The target is a Desulfobacteraceae response regulator with CheY-like receiver, AAA-type ATPase and DNA-binding domains, of which this sequence may be a single domain: MEQIKKSILIVDDEIYIRQSFIDYFEDRDWLVFDAESCEAALEMLKTQVCSAAIVDIRMTGMNGETFIKNASKTYPDMVFIICTGSPEYEKSEDMIQLSNVADQVFGKPMICIDKLEETILCMFAGKNS

The starting binder is an antibody Fv, with residues numbered sequentially along each chain: VH: EVQLVESGGGLIQPGGSLRLSCVVSGFDVSFKQMSWIRQAPGKGLEWVSVINRLGNINYADSVKGRFTISRDSSQNTLYLQMNSLRAEDTAVYYCARGSPLSEAWGQGTLVTVSS VL: DIQMTQSPSPLSASVGDRVTITCQASQDIEIFLNWYQQKPGKAPKLLIHDASNLQAGVPSRFSGSGSGTDFTFTISSLQPEDIATYYCQQFDKYPLTFGGGTKVEIK

Modelled complex:
Amino acid sequence: MEQIKKSILIVDDEIYIRQSFIDYFEDRDWLVFDAESCEAALEMLKTQVCSAAIVDIRMTGMNGETFIKNASKTYPDMVFIICTGSPEYEKSEDMIQLSNVADQVFGKPMICIDKLEETILCMFAGKNS
Amino acid sequence: EVQLVESGGGLIQPGGSLRLSCVVSGFDVSFKQMSWIRQAPGKGLEWVSVINRLGNINYADSVKGRFTISRDSSQNTLYLQMNSLRAEDTAVYYCARGSPLSEAWGQGTLVTVSS
Amino acid sequence: DIQMTQSPSPLSASVGDRVTITCQASQDIEIFLNWYQQKPGKAPKLLIHDASNLQAGVPSRFSGSGSGTDFTFTISSLQPEDIATYYCQQFDKYPLTFGGGTKVEIK
Repeated sequence: MEQIKKSILIVDDEIYIRQSFIDYFEDRDWLVFDAESCEAALEMLKTQVCSAAIVDIRMTGMNGETFIKNASKTYPDMVFIICTGSPEYEKSEDMIQLSNVADQVFGKPMICIDKLEETILCMFAGKNS
Repeated sequence: EVQLVESGGGLIQPGGSLRLSCVVSGFDVSFKQMSWIRQAPGKGLEWVSVINRLGNINYADSVKGRFTISRDSSQNTLYLQMNSLRAEDTAVYYCARGSPLSEAWGQGTLVTVSS
Repeated sequence: DIQMTQSPSPLSASVGDRVTITCQASQDIEIFLNWYQQKPGKAPKLLIHDASNLQAGVPSRFSGSGSGTDFTFTISSLQPEDIATYYCQQFDKYPLTFGGGTKVEIK
């Protein structure tokens, strides 16, 4: 019988940002995957099940909201956290209505990764964020 | 090996109540989205209800207020409590697991509602 | 509610024929559509998810295509074991809805 995995997918086009998340979550015994684009992330999810994703909204190609909308419907057991460097960003109505997307949007540069992890773990426990 | 086994079906009069169970093995019922789907004899499939990993629930309009989906991870079991049953609720009831949606199904349990 | 209309229903074909089933949604559902096979007396089985993605272990003669409102399911060469009823289902919005089904028979 397979145990619950703490597994996380980091979707961000900046390698420095991805490496910061990789370092944090690996140190906390998560299985960590990363993707440089939303398209790469969708392809990876076809063969690798993840429990959570941290998604940058502004990327070239498919934007992060489009990725989250698609992935949350296909993989309803995943939890999604939005992380953005845009201070003016507000979640669209579509994002607000998705129950597996965290209410809190996290800003870049990321100074409270521990709060982001806490949010994910609360959502795993079936609590609304 | 993933298995889903429904039980609790039977014959009941209109207005009655019945609780269906779906015992699962090969995974934890609380960590996957779980659904009930029904099929009236000789008819097509109708989605009934879903509960996702986070505990969020949706129902078909035809059963809202009468049916309640729930789960118990200690028993590894999904439930459907059916109240105020009507003749049109007569169907085989399937439980299904899924990412992607409804990727694994049980074999169903028959509920017959007649006077 | 999103209505799903399948055609044809029923369908008769010979072994080896190419079989095409269509599913039309009453509004745009992007790619959020699944195809299921149900043999008599059995539970349904997921064949294709997200319009075109073949489930592991499903024979390659099965395929799906489409987006928006118009979707197609194809069996490239009908085999005797493919006698079943086929259903589409949208999962874009609640309530989730199935098409009416297409019963495929060998003539």

The site spans helices and loops. Light-chain loops meet the helical target residues N70, K73 and T74, while heavy-chain loops cover the loop residues P76, D77, S99 and N100 and reach M123 and F124 on another helix. Every structure and outcome here is computed, not measured.

## Round 1: heavy-chain R53K

Heavy-chain R53K leaves the modelled interface about as good as before. In CDR-H2, arginine rests against target D77 and F124. Lysine hydrogen-bonds to the D77 backbone but gives up F124, while heavy-chain F31 picks up target Q3. The gains and loss may cancel, and the starting design remains the running best.

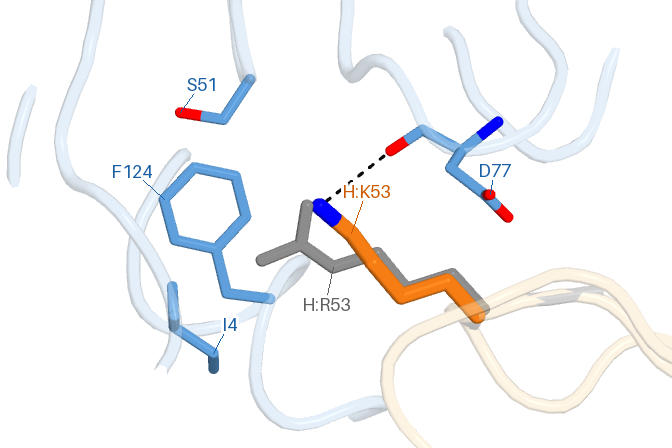
Heavy-chain R53K near target D77 and F124, with the old side chain gray, the new one orange and target residues blue. These views use one predicted model apiece and draw its polar contacts as dashes; the description keeps to bonds found in a majority of the models.

## Round 2: heavy-chain K32H

With heavy-chain K32H, the design is predicted to bind far better. The CDR-H1 lysine only grazes target D77, whereas histidine sits against both D77 and E2 and hydrogen-bonds to them. Its neighbors join in: heavy-chain D28 makes a backbone hydrogen bond to E2, and F31 meets E2 and Q3. A compact ring probably presents its hydrogen-bonding groups to this acidic patch better than a long, flexible lysine does. This becomes the running best.

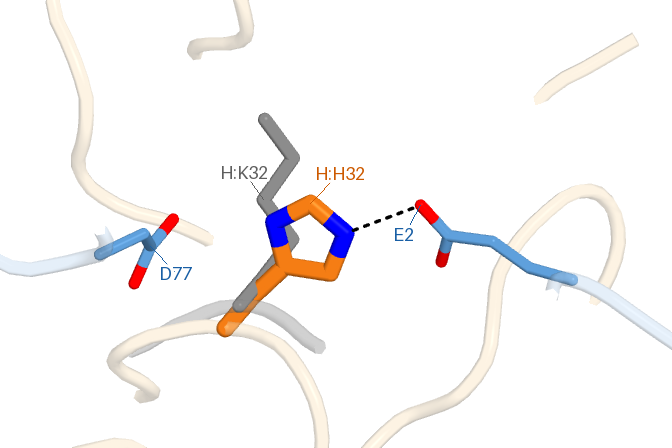
Heavy-chain K32H with target E2 and D77.

## Round 3: heavy-chain Q33R

Heavy-chain Q33R ranks far worse. This CDR-H1 glutamine lies against target P76 and makes a backbone hydrogen bond with D77. Arginine keeps only the P76 contact. Heavy-chain P100 also reaches P76, but hydrogen bonds vanish from heavy-chain H32 to D77, heavy-chain D28 to E2, and light-chain N53 to K46. Such scattered losses suggest that the larger side chain shifts the whole fit, so glutamine stays.

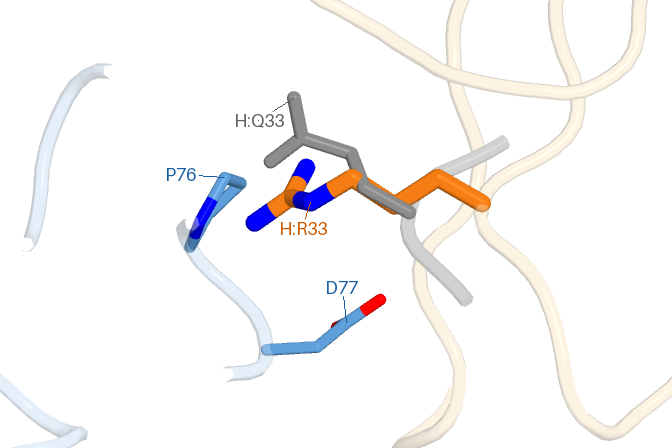
Heavy-chain Q33R with target P76 and D77.

## Round 4: light-chain F91Q

The modelled interaction gets much weaker with light-chain F91Q. The CDR-L3 phenylalanine leans on target K73. Glutamine replaces that packing with a hydrogen bond to the K73 backbone, and light-chain N53 loses hold of target K46. Lysine has a long hydrocarbon stem, which an aromatic ring probably covers better than an amide can. F91 is retained.

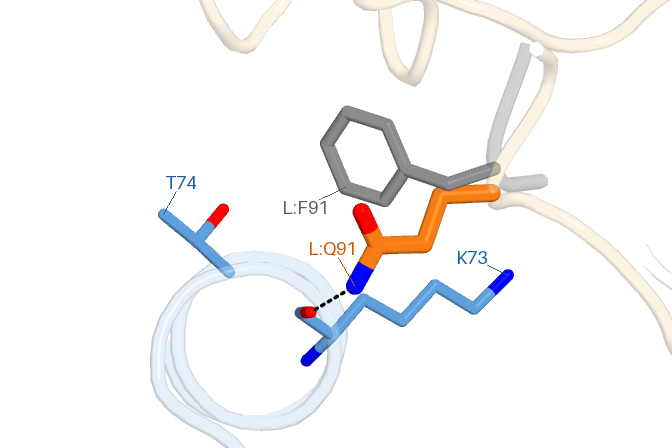
Light-chain F91Q beside target K73 and T74.

## Round 5: light-chain D50L

Light-chain D50L has a strongly negative predicted effect. In CDR-L2, aspartate nestles against target T74 and hydrogen-bonds to it. Leucine cannot form that side-chain bond, which may explain the drop, but the mutant's placement is too uncertain to read its contacts. The running best keeps D50.

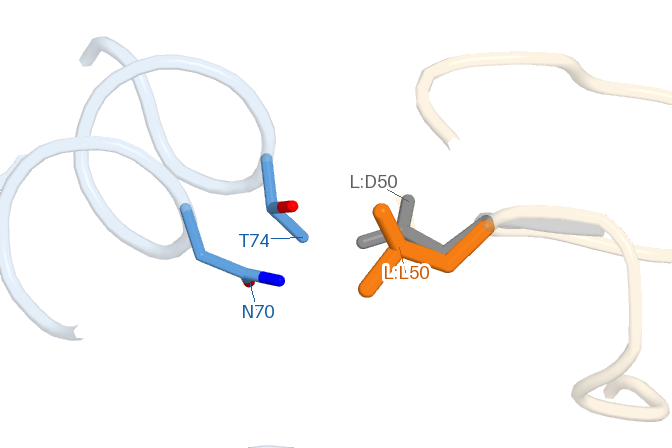
Light-chain D50L near target N70 and T74.

## Round 6: heavy-chain F27N

After heavy-chain F27N, the design ranks about the same. The CDR-H1 phenylalanine only brushes target E2, and asparagine is just as marginal against M1 and E2. Heavy-chain F31 loses E2 and Q3, and H32 loses its hydrogen bond to E2, hinting that these contacts with the target's N-terminus matter little. The mutation is not carried forward.

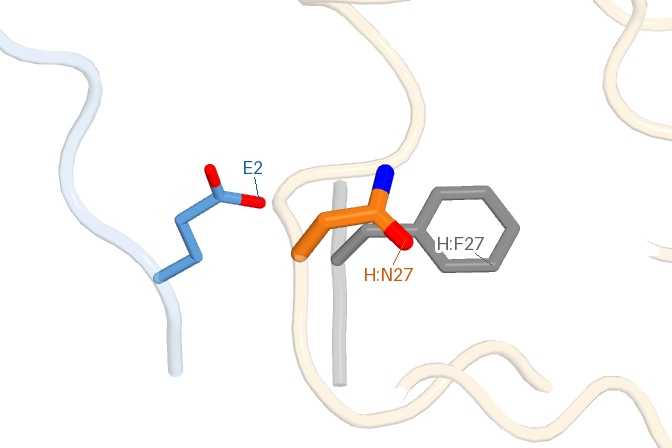
Heavy-chain F27N next to target E2.

## Round 7: light-chain F32T

The modelled interface deteriorates sharply with light-chain F32T. The CDR-L1 ring lies across target N70 and K73, while threonine makes only a glancing contact with K73. The smaller side chain probably leaves this helix surface uncovered. Phenylalanine stays.

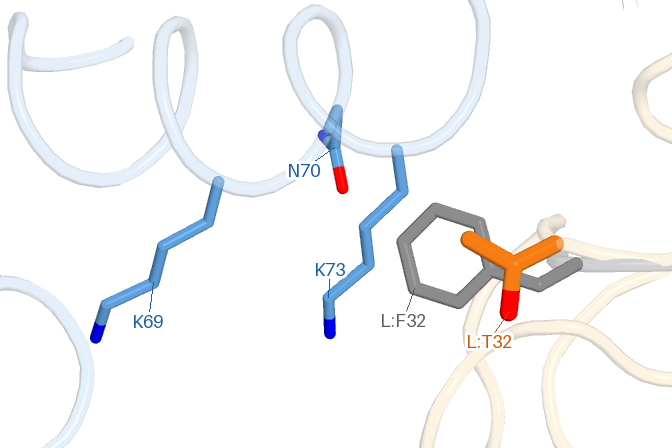
Light-chain F32T facing target K69, N70 and K73.

## Round 8: heavy-chain N56L

Heavy-chain N56L is predicted to bind worse. The CDR-H2 asparagine hydrogen-bonds to target S99, and leucine, though similar in size, merely rests against it. This serine seems to favor a polar partner, and N56 is kept.

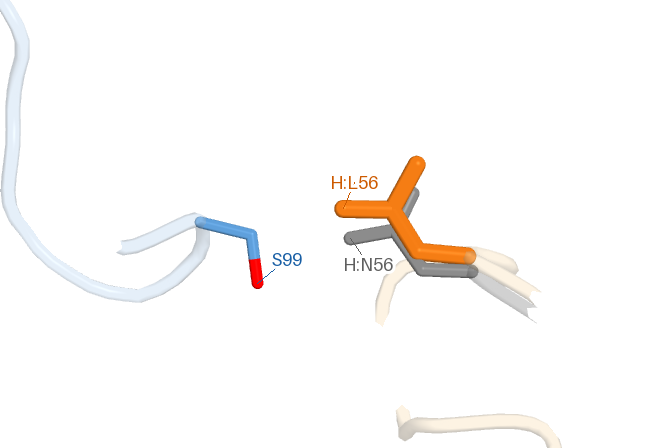
Heavy-chain N56L with target S99.

## Round 9: heavy-chain R53L

For heavy-chain R53L, the predicted effect is positive. In the running best, arginine contacts target D77 and F124 and hydrogen-bonds to the D77 backbone. Leucine keeps both contacts without the bond, and the hydrogen bonds from heavy-chain D28 and H32 to target E2 also disappear.

Contacts alone do not explain the gain. Since lysine made no difference here earlier, one reading is that a compact nonpolar group suits the surface by F124 better than either long, charged side chain. R53L joins K32H in the running best.

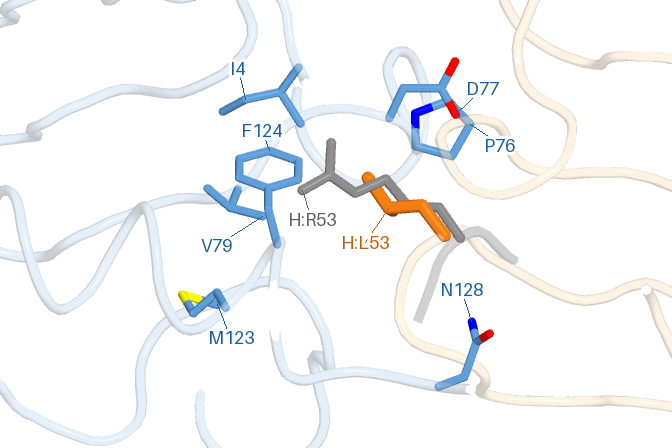
Heavy-chain R53L among target residues including P76, D77, M123 and F124.

## Round 10: heavy-chain D28H

The predicted effect of heavy-chain D28H is neutral. The CDR-H1 aspartate now only skims target M1 and E2. Histidine settles against E2, but contact with this possibly mobile chain end seems to add little. The running best is unchanged.

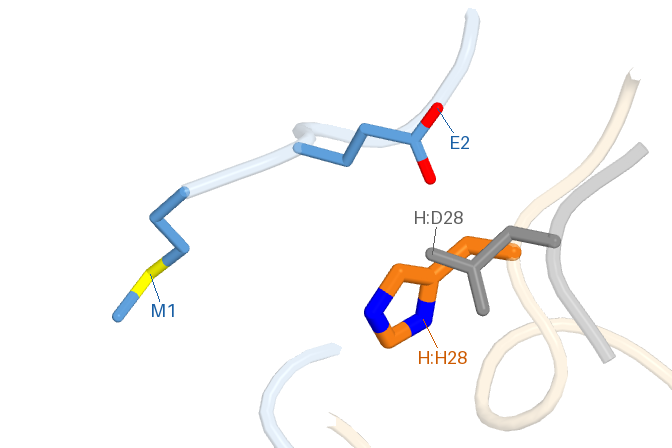
Heavy-chain D28H near target M1 and E2.

## Round 11: light-chain E30D

Light-chain E30D neither strengthens nor weakens the modelled interaction appreciably. The CDR-L1 glutamate forms a salt bridge with target K69, while the shorter aspartate finds no consistent partner. Salt bridges exposed to water often contribute little, which may be the case here. E30 stays.

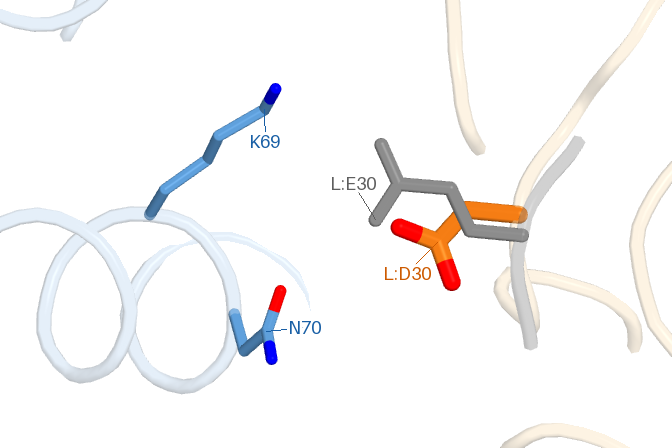
Light-chain E30D near target K69 and N70.

## Round 12: heavy-chain L101P

With heavy-chain L101P, the design ranks worse. The CDR-H3 leucine fits among target T47, Q48, V49 and Y75, and proline keeps only V49. Heavy-chain S99 gains a contact with target P76, but that apparently cannot offset the lost packing. Proline may also constrain the loop. Leucine is retained.

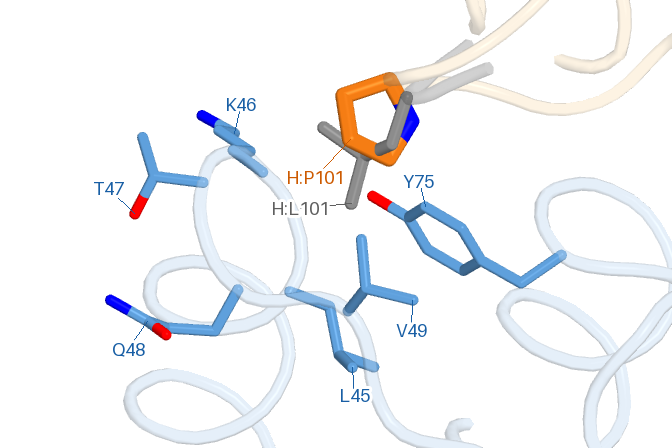
Heavy-chain L101P by target T47, Q48, V49 and Y75.

## Round 13: heavy-chain Q33R

Tried again, now alongside L53, heavy-chain Q33R makes the modelled interface deteriorate badly. Glutamine still contacts target P76 and makes its backbone hydrogen bond with D77, but the arginine mutant cannot be positioned reliably. The result on both backgrounds suggests that arginine fits poorly here despite the nearby acid. Q33 stays.

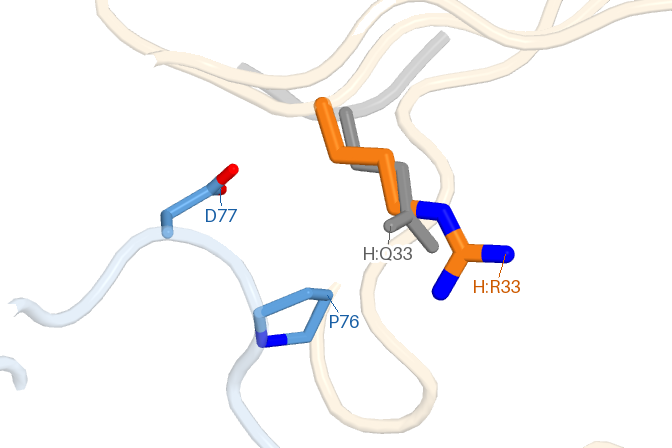
Heavy-chain Q33R beside target P76 and D77.

## Round 14: heavy-chain D28F

Heavy-chain D28F is predicted to bind about as well as the running best. Phenylalanine turns aspartate's faint contact with target M1 and E2 into packing against E2, much as histidine did. An acid and two different rings perform alike, so this position appears tolerant. D28 remains.

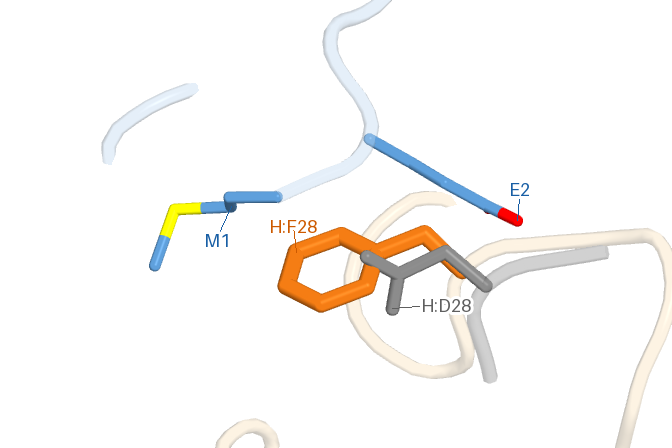
Heavy-chain D28F near target M1 and E2.

## Round 15: light-chain F32Q

Light-chain F32Q makes the modelled interaction far weaker. Glutamine hydrogen-bonds to target N70 and K73, the residues that phenylalanine covers. Heavy-chain S99 gains target D77, but heavy-chain L53, P100 and L101 lose F124, T74 and T47, respectively. Together with the threonine result, this suggests that the ring's broad surface helps seat the antibody in a way these polar side chains cannot. F32 is kept.

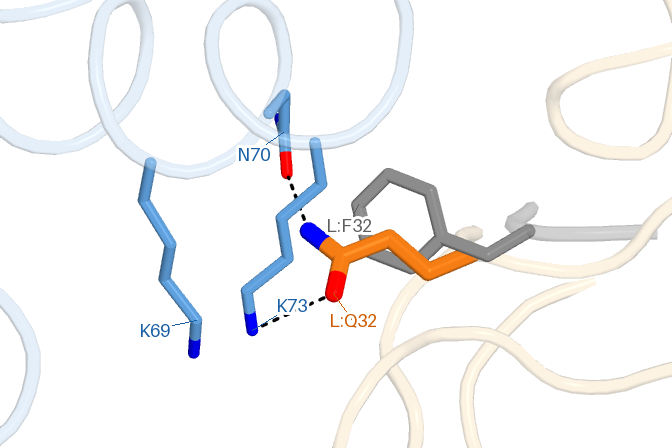
Light-chain F32Q facing target K69, N70 and K73.

## The final design

The best design overall carries heavy-chain K32H and R53L. It ranks far better than the start, and its predicted interface is moderately confident: VH: EVQLVESGGGLIQPGGSLRLSCVVSGFDVSFHQMSWIRQAPGKGLEWVSVINLLGNINYADSVKGRFTISRDSSQNTLYLQMNSLRAEDTAVYYCARGSPLSEAWGQGTLVTVSS VL: DIQMTQSPSPLSASVGDRVTITCQASQDIEIFLNWYQQKPGKAPKLLIHDASNLQAGVPSRFSGSGSGTDFTFTISSLQPEDIATYYCQQFDKYPLTFGGGTKVEIK

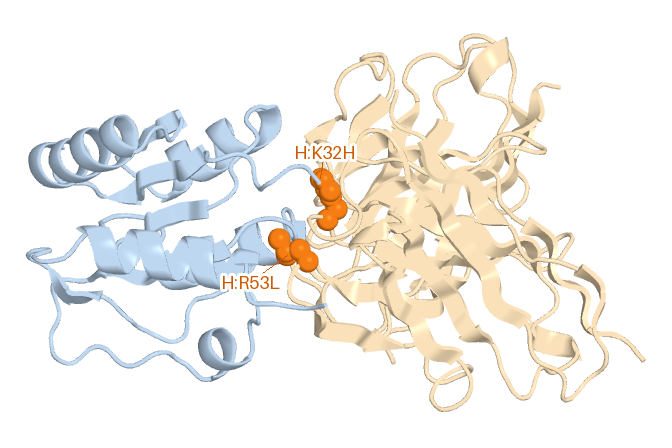
The whole final complex, with the target pale blue, the binder pale orange and the side chains that differ from the start as orange spheres.

## What this target wants

On the heavy chain, the predictions favor histidine at 32, hydrogen-bonding to target D77, and glutamine at 33, against P76. They favor leucine at 53 beside F124, leucine at 101 against V49 and Y75, and a polar asparagine at 56 for S99. On the light chain, they favor aromatic rings at 32 and 91 around target K73, and aspartate at 50 to hydrogen-bond with T74.

The models argue against swapping those rings for polar side chains, even ones that add hydrogen bonds. They also disfavor leucine at light-chain 50 or heavy-chain 56, arginine at heavy-chain 33 and proline at heavy-chain 101. Heavy-chain 27 and 28 and light-chain 30 tolerate the mutations tried, so the predictions give little reason to chase contacts with the target's N-terminus or K69.